# Substitutions in a nanobody modelled against a Streptomyces WXG100 protein

## The starting design

The starting design was a 123-residue nanobody (VHH) set against a largely helical surface of its target, a WXG100 family type VII secretion target from Streptomyces. All structures and binding effects described here were predicted by computation, and none was measured.

Target sequence: MPGQMSNAQATRNGILALQQALAGVKRAQSDVLGTGENLSAGYRGGDGHAYQNLLTQWNGHCEVILKSLQDMINELENTGTQKAKLQQANQDAINQANAAYTQLV

Starting nanobody: QVQLVESGGGLVQAGGSLRLSCTASGRTSSLKYAAWFRQAPGKERDRVSAILISTESTWYHDSVKGRFTISRDNAKNTVYLQMNSLKPEDTAVYYCAAAEDISGLKNYDSLYWGQGTQVTVSS

Here is the predicted structure of the unmutated complex.
């Protein structure tokens, strides 16, 4: 039981950590949305194209990271479900073996 | 190639609520950024809220934080602005805007614009 609770806790803790990372990236996107408003006056000259390209590339990377984080969360949730099914099957097998043994003695 | 149509404006008493809608039509699959702007008489058009469509990451001007909520409905190509606890200083024409990338933050000429909807908050 301790090992199984520890493994289930590790999976939940991993999901929580990934959810926090996902929230952090979204917070960075929100900050950039606000900072972009404040920075517009400083980037209107010839450097404006470079900044626009950097902003577009940066946000593209953010979207890839966010998708990857969500995919990892989904996989961990799926793995936890399969683990629970396996544990139930193992407990059922143990219970059946115990019941058969009791009937023999 | 993109048309934006706002609705939901009107007259409301202070403390009241309104929900603005912005429905996009045309080649909407390329849109990645949407925002609400407002323009009060004699003032410049200011951005009050924005959303990145793919991630739903949002931004709010300090004057509306906690009172306004931007959201979207992908199935209807619609962006909403829920406006609560309205004040007379929120009186303005509200404009929906959208862009194909985040660079719309820096270049208002790259934005698609709606025609605007009047919001009037009486004291």
């Amino acid at each position: 039981m301790p090992g199984q609770m520890s493994n289930a806790q590790a999976t939940r803790n991993g999901i929580l950590a990934l959810q926090q990372a996902l929230a952090g990236v979204k917070r960075a996107q929100s900050d950039v949305l606000g900072t972009g408003e404040n920075l517009s006056a400083g980037y209107r000259g010839g450097d404006g194209h470079a900044y626009q390209n950097l902003l577009t590339q940066w946000n593209g990377h953010c979207e890839v990271i966010l998708k990857s984080l969500q995919d990892m969360i989904n996989e961990l949730e799926n793995t936890g479900t399969q683990k629970a099914k396996l544990q139930q099957a193992n407990q059922d097998a143990i219970n059946q073996a115990n019941a058969a043994y009791t009937q023999l003695v | 190639q993109v048309q934006l149509v706002e609705s939901g404006g009107g007259l409301v008493q202070a403390g009241g609520s309104l929900r603005l809608s912005c429905t996009a039509s045309g080649r909407t699959s390329s849109l990645k950024y949407a925002a609400w702007f407002r323009q009060a008489p004699g003032k410049e058009r200011d951005r009050v809220s924005a959303i990145l469509i793919s991630t739903e990451s949002t931004w709010y001007h300090d004057s509306v934080k906690g009172r306004f909520t931007i959201s979207r409905d992908n199935a209807k190509n619609t962006v909403y602005l829920q406006m609560n606890s309205l004040k007379p200083e929120d009186t303005a024409v509200y404009y929906c805007a959208a862009a194909e990338d985040i660079s719309g933050l820096k270049n208002y000429d790259s934005l698609y614009w709606g025609q605007g909807t009047q919001v009037t908050v009486s004291s």

Residues are numbered sequentially along each chain, without an antibody numbering scheme.

The interface centred on target L33, which was surrounded by binder Y33 from CDR1, L52 and W59 from CDR2, and I102 and L105 from CDR3. Binder framework residue R47 hydrogen-bonded to the backbone of that leucine and formed a salt bridge with target E37. On one side, CDR2 residues S54, T55, S57 and T58 made hydrogen bonds to a polar patch comprising target K26, Q29, S30 and E63. On the other, CDR3 residue K106 lay against target G36, S40 and Y51.

## Trial 1: S57N/K106T

S57N/K106T left predicted binding about the same as in the starting design. In CDR2, N57 kept the serine's hydrogen bond to target Q29 and added one to the backbone of target K26, although binder T55 lost its own bond to K26. In CDR3, the shorter T106 retained target Y51 but gave up G36 and S40, while binder N107 picked up target Q52. These gains and losses may have cancelled, and the starting design remained the running best.

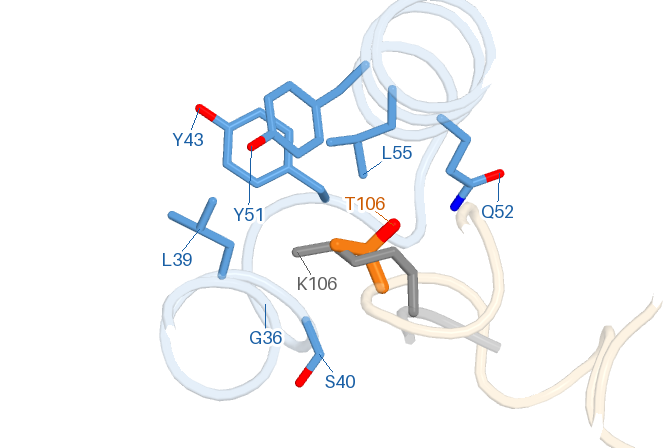
K106T is shown with the old side chain in gray, the new one in orange, and target residues including G36, S40 and Y51 in blue. In every panel, a dashed line is a polar contact in that particular model; only those that persist from model to model count as bonds in the text.

## Trial 2: L105G

L105G gave a predicted gain. The CDR3 leucine had rested against target L33, whereas glycine made no lasting contact. Next door, binder K106 exchanged its packing against target G36 for a hydrogen bond to the backbone of target V32. Removing a hydrophobic contact would not normally help, so the smaller, more flexible residue may have let the loop settle more comfortably. This variant became the running best.

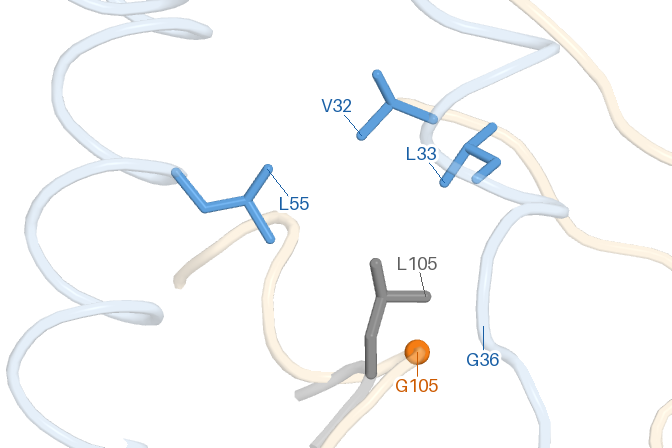
L105G is shown beside target V32, L33, G36 and L55.

## Trial 3: S57R

S57R was strongly disfavored by the calculation. The CDR2 serine had hydrogen-bonded to and packed against target Q29, and the arginine variant could not be placed reliably. A long, positive side chain may have been hard to accommodate near target K26 and R27. The substitution was dropped.

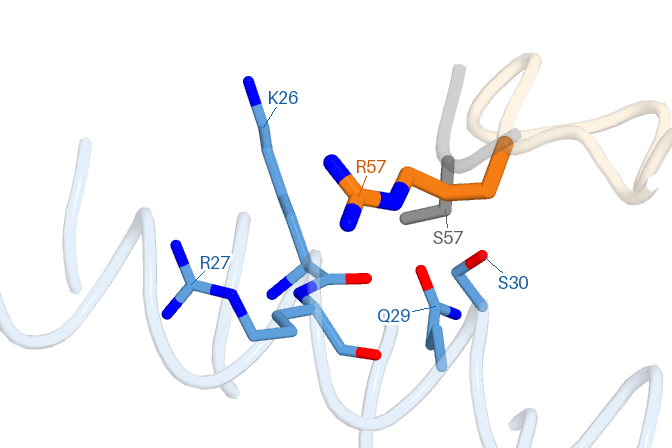
S57R is shown with target K26, R27, Q29 and S30.

## Trial 4: T55L/K106P

T55L/K106P brought a large predicted loss and was not retained. Binder T55 had hydrogen-bonded to target K26 and Q29, and binder K106 to the backbone of target V32 and T35. The variant had no well-defined binding mode. Leucine lacks threonine's hydroxyl, while proline lacks a hydrogen-bond donor and constrains the backbone, so either could have been responsible.

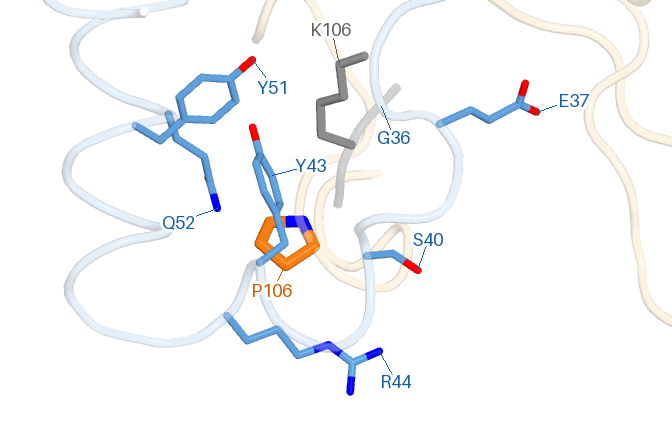
K106P is overlaid on the earlier design's pose, near target G36, Y43, R44 and Y51.

## Trial 5: T55N

T55N made the nanobody less likely to bind, by the model. Asparagine preserved this CDR2 position's hydrogen bond to target Q29 and its contact with target L66. However, the packing against Q29 and the bond from the binder backbone to target K26 disappeared. Polarity alone therefore seemed insufficient, and the amide may have fitted less closely than the compact threonine. The running best was unchanged.

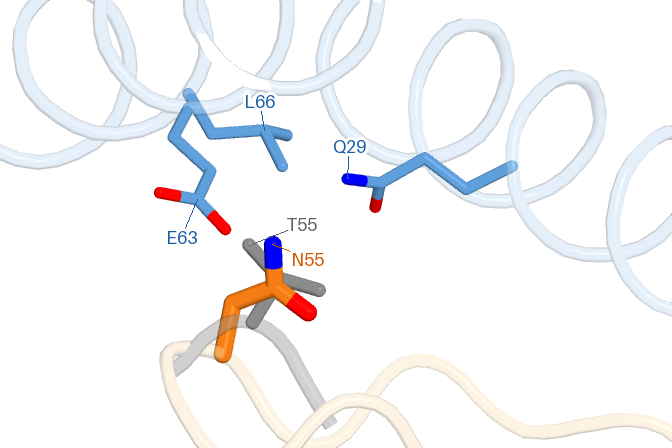
T55N is shown beside target Q29, E63 and L66.

## Trial 6: S57D/W59L

The calculation strongly disfavored S57D/W59L, and the pair was discarded. In CDR2, S57 had bonded to target Q29, and W59 had covered target L33, G34 and E37. No dependable pose emerged for the variant. Leucine offers less surface than an indole ring for covering a helix at a glycine, and aspartate is costly to desolvate, but the two effects could not be separated.

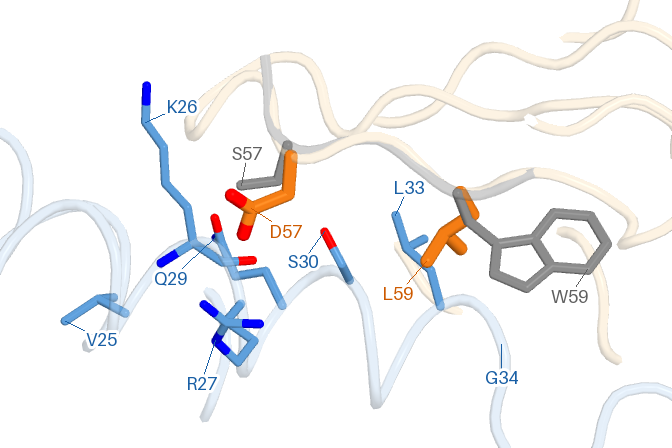
W59L and S57D are overlaid on the earlier design's pose, with target Q29, S30, L33 and G34.

## Trial 7: L52N/T58V/D101N

L52N/T58V/D101N produced a large predicted loss. Binder L52 had packed against target Q29 and L33, the backbone of binder T58 had bonded to target S30, and D101 in CDR3 had only grazed target T56. The new contacts could not be assigned with confidence. Putting a polar amide beside target L33 was a plausible cause, although the other substitutions may have contributed. None was kept.

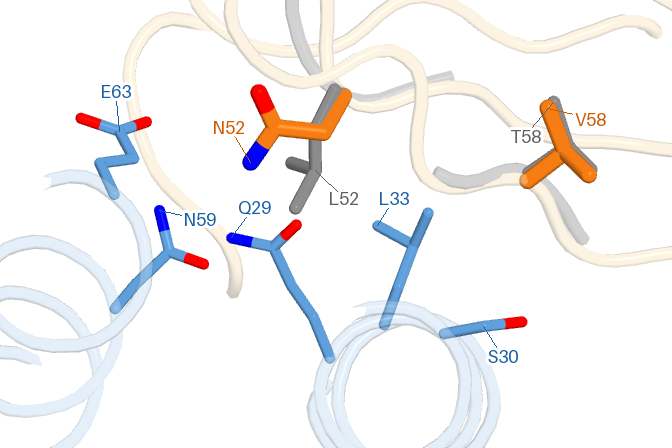
L52N and T58V are shown with target Q29, S30 and L33.

## Trial 8: S54G/K106H

S54G/K106H was about neutral in the calculation. Glycine removed the hydrogen bond from CDR2 to target E63. In CDR3, histidine replaced the lysine's contacts with target V32, T35 and Y43 by packing against G36, L39, Y51 and L55, with a backbone-to-backbone bond to L39. Either the two changes offset each other or neither mattered much. The L105G design remained the running best.

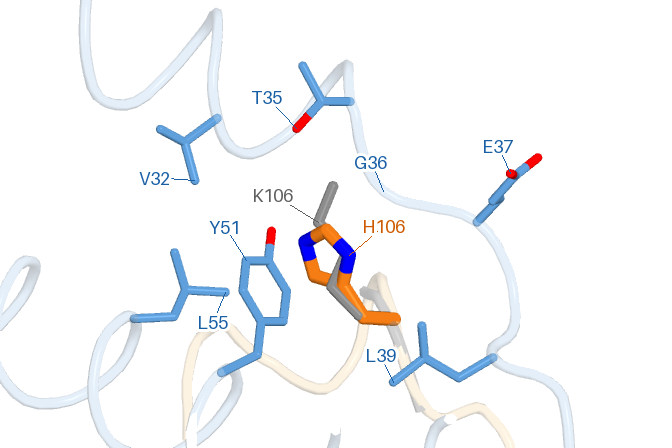
K106H is shown among target G36, L39, Y51 and L55.

## Trial 9: S54G/T58V/S103T

With S54G/T58V/S103T, the model judged binding far less likely, and the running best stood. The original residues had contacted target E63, S30 and Q52, respectively, while the variant's placement was uncertain. S54G had been tolerated alongside K106H, which cast more suspicion on the other two substitutions. T58V had also featured in the loss in trial 7, but a contact made through the backbone did not explain why this side chain would matter.

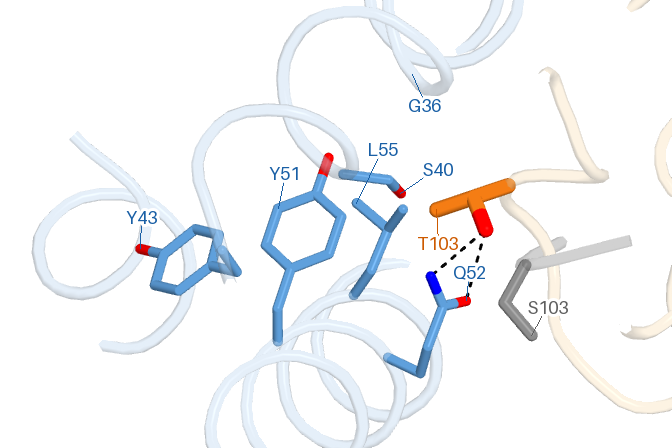
S103T is shown near target Y51, Q52 and L55.

## Trial 10: T55I/I102V/D109N

A large predicted loss followed T55I/I102V/D109N, which was not carried forward. Binder T55 had bonded to target Q29, binder I102 had packed against target L33, L55 and N59, and binder D109 had formed a salt bridge with R44 in a target loop. The variant yielded no trustworthy complex. It lacked a hydroxyl, some hydrophobic bulk and a negative charge, any of which could have mattered.

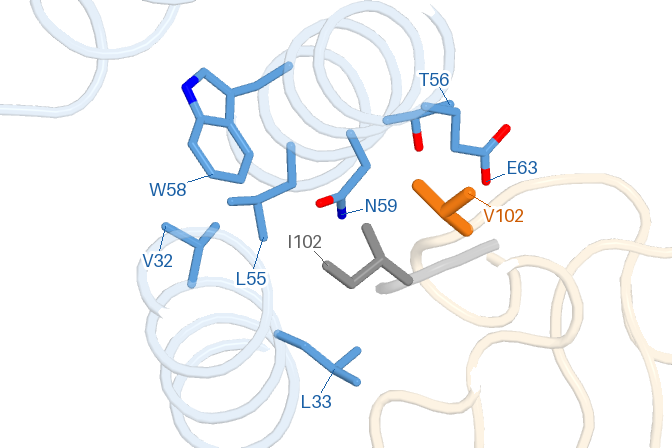
I102V is shown with target L33, L55, W58 and N59.

## Trial 11: K106T

K106T alone made no appreciable difference to predicted binding. The lysine's bonds to the backbone of target V32 and T35 and its contact with Y43 gave way to threonine packing against target G36 and Y51. This suggested that the CDR3 position did not require a positive charge. The running best kept its lysine.

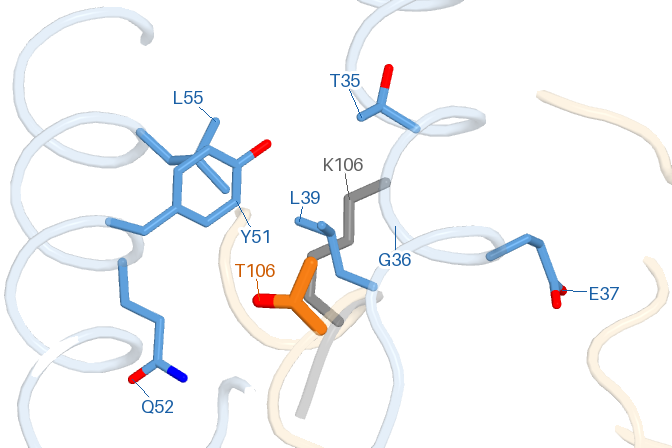
K106T is shown beside target T35, G36, Y51 and L55.

## Trial 12: S54Q/K106L

S54Q/K106L was favored by the calculation and joined L105G in the running best. In CDR2, Q54 only brushed target E63, to which the serine had hydrogen-bonded. In CDR3, L106 gave up the lysine's contacts, packed against target Y51, Q52 and L55, and bonded through its backbone to target R44. Binder N107 also gained a hydrogen bond to target Q52. The fit of leucine against a partly hydrophobic patch offered a plausible explanation, but neither substitution was tested alone.

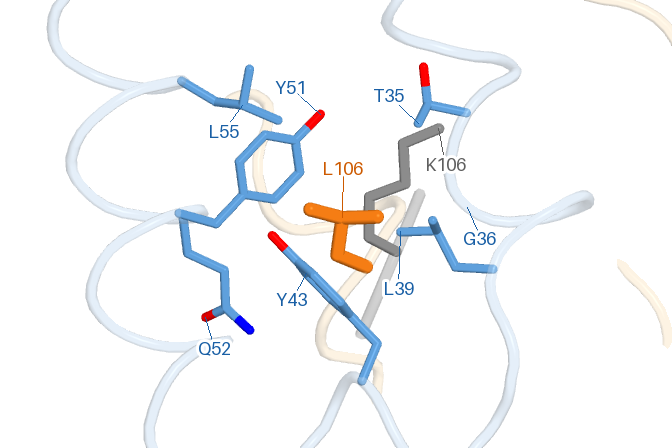
K106L is shown with target G36, Y51, Q52 and L55.

## Trial 13: L52Y

L52Y made binding much less likely, by the model, and was set aside. The CDR2 leucine had sat against target Q29 and L33 at the centre of the interface. With tyrosine, no convincing pose was found, perhaps because the large, rigid ring could not fit the same space.

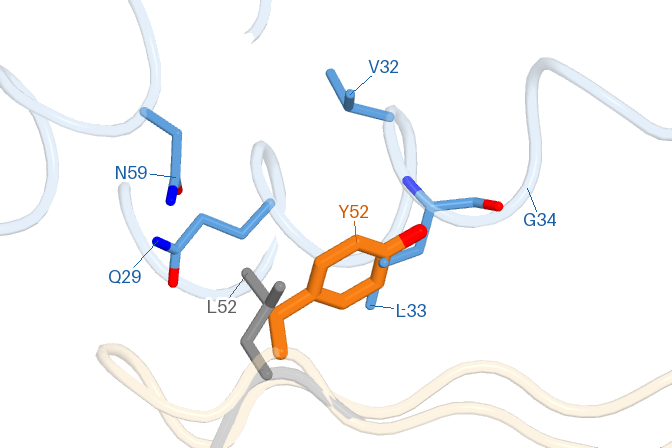
L52Y is overlaid on the earlier design's pose, near target Q29, V32 and L33.

## Trial 14: L52M

Predicted binding was essentially unchanged by L52M. Methionine reproduced the leucine's packing against target Q29 and L33, and binder S57 gained a hydrogen bond to the backbone of target K26. A flexible, nonpolar side chain of similar size appeared to be an adequate replacement, but the running best retained leucine.

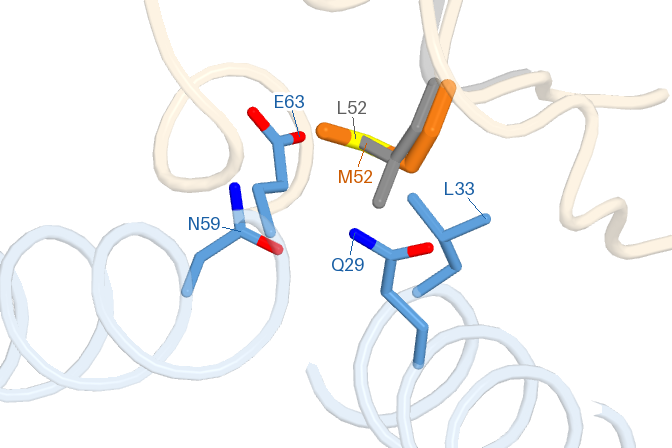
L52M is shown with target Q29, L33, N59 and E63.

## Trial 15: L52I/D101G

L52I/D101G was heavily disfavored by the calculation and was not adopted. Binder L52 had contacted target Q29 and L33, and binder D101 by now rested against target T56. The variant could not be positioned with confidence. Isoleucine branches closer to the backbone than leucine and may have fitted poorly, while glycine may have loosened CDR3.

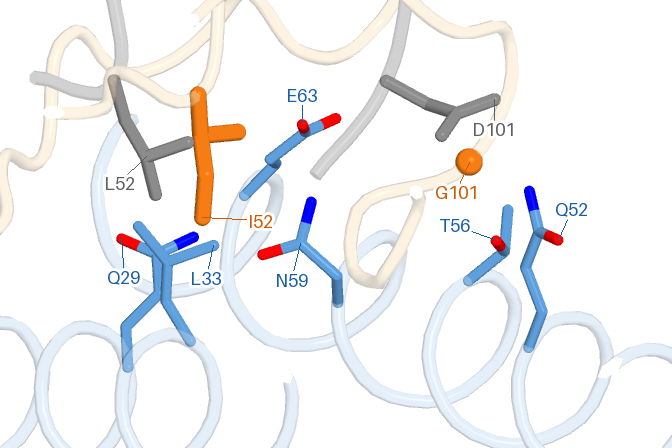
L52I and D101G are shown with target Q29, L33 and T56.

## Trial 16: L52Q

L52Q resulted in a large predicted loss, leaving the running best as it was. No reliable arrangement replaced the leucine's packing against target Q29 and L33. Glutamine resembles the tolerated methionine in length and flexibility, so its polarity was the likelier problem. Burying an amide beside a leucine costs hydrogen bonds to water that a nonpolar neighbour cannot replace.

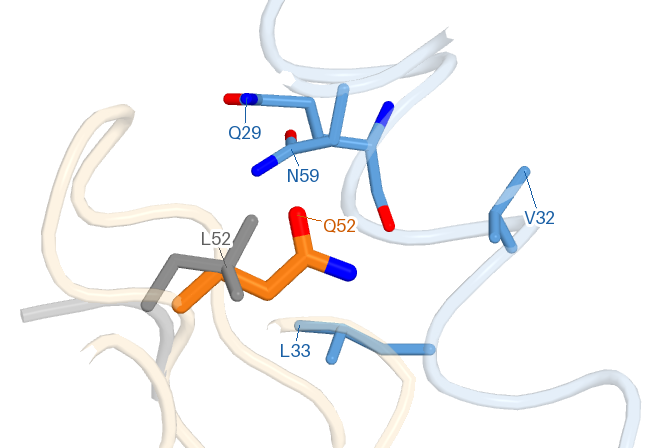
L52Q is overlaid on the earlier design's pose, beside target Q29, V32, L33 and N59.

## Trial 17: A50V/T55S/G105S

A50V/T55S/G105S yielded a predicted gain and became the running best. In CDR2, V50 packed against target L33, which alanine had scarcely reached. Binder S55 kept the hydrogen bonds to target K26 and Q29, while its packing moved from Q29 and L66 to K26. In CDR3, S105 was only marginally in contact, as glycine had been. Elsewhere, binder K32 and Q54 closed against target E63, and binder N107 lost its bond to target Q52. Fuller packing around target L33 and E63 may have helped, but no single substitution could be credited.

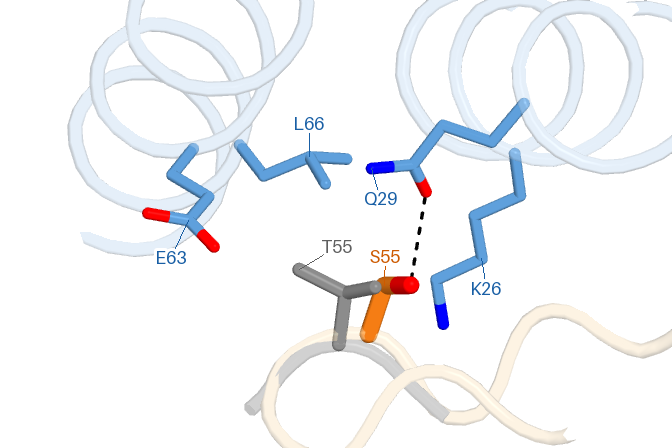
T55S is shown with target K26, Q29, E63 and L66.

## The final design

The best design overall carried A50V/S54Q/T55S/L105S/K106L relative to the start. It showed a large predicted gain over the starting nanobody, and its interface was modelled with moderate confidence.

Final nanobody: QVQLVESGGGLVQAGGSLRLSCTASGRTSSLKYAAWFRQAPGKERDRVSVILIQSESTWYHDSVKGRFTISRDNAKNTVYLQMNSLKPEDTAVYYCAAAEDISGSLNYDSLYWGQGTQVTVSS

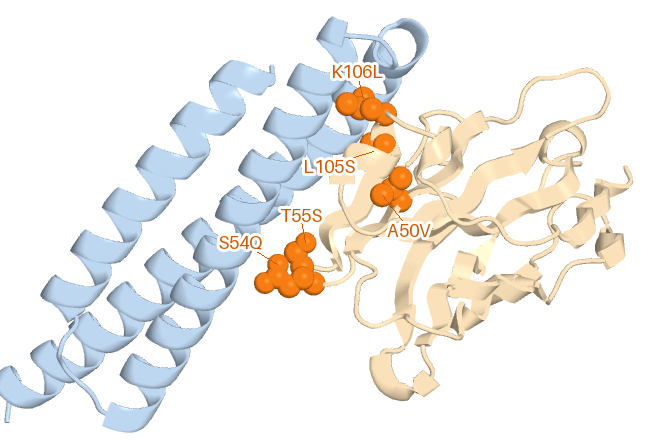
The final complex is shown with the target in pale blue, the binder in pale orange, and side chains that differ from the start as orange spheres.

## What the predictions favored against this target

The predictions favored a hydrophobic cluster around target L33, formed by binder V50, L52, W59 and I102 and flanked by salt bridges from binder R47 to target E37 and binder K32 to target E63. Binder position 52 gave the clearest lesson: leucine or methionine suited it, whereas tyrosine and glutamine were strongly disfavored. The case for keeping binder T58, W59, D101, I102, S103 and D109 was less direct, since they were replaced only in combinations, all with large predicted losses.

Facing target K26 and Q29, the calculation favored compact hydrogen-bonding residues: serine or threonine at binder position 55, and serine at 57, where asparagine was also tolerated in a pair. In CDR3, the favored designs had glycine or serine at 105. Position 106 accepted varied side chains, with leucine against target Y51 and L55 in the best design.

By the model, the changes to avoid were an aromatic or polar residue at binder position 52, asparagine at 55 and arginine at 57. Evidence from combinations alone also argued against leucine or isoleucine at 55, aspartate at 57 and proline at 106.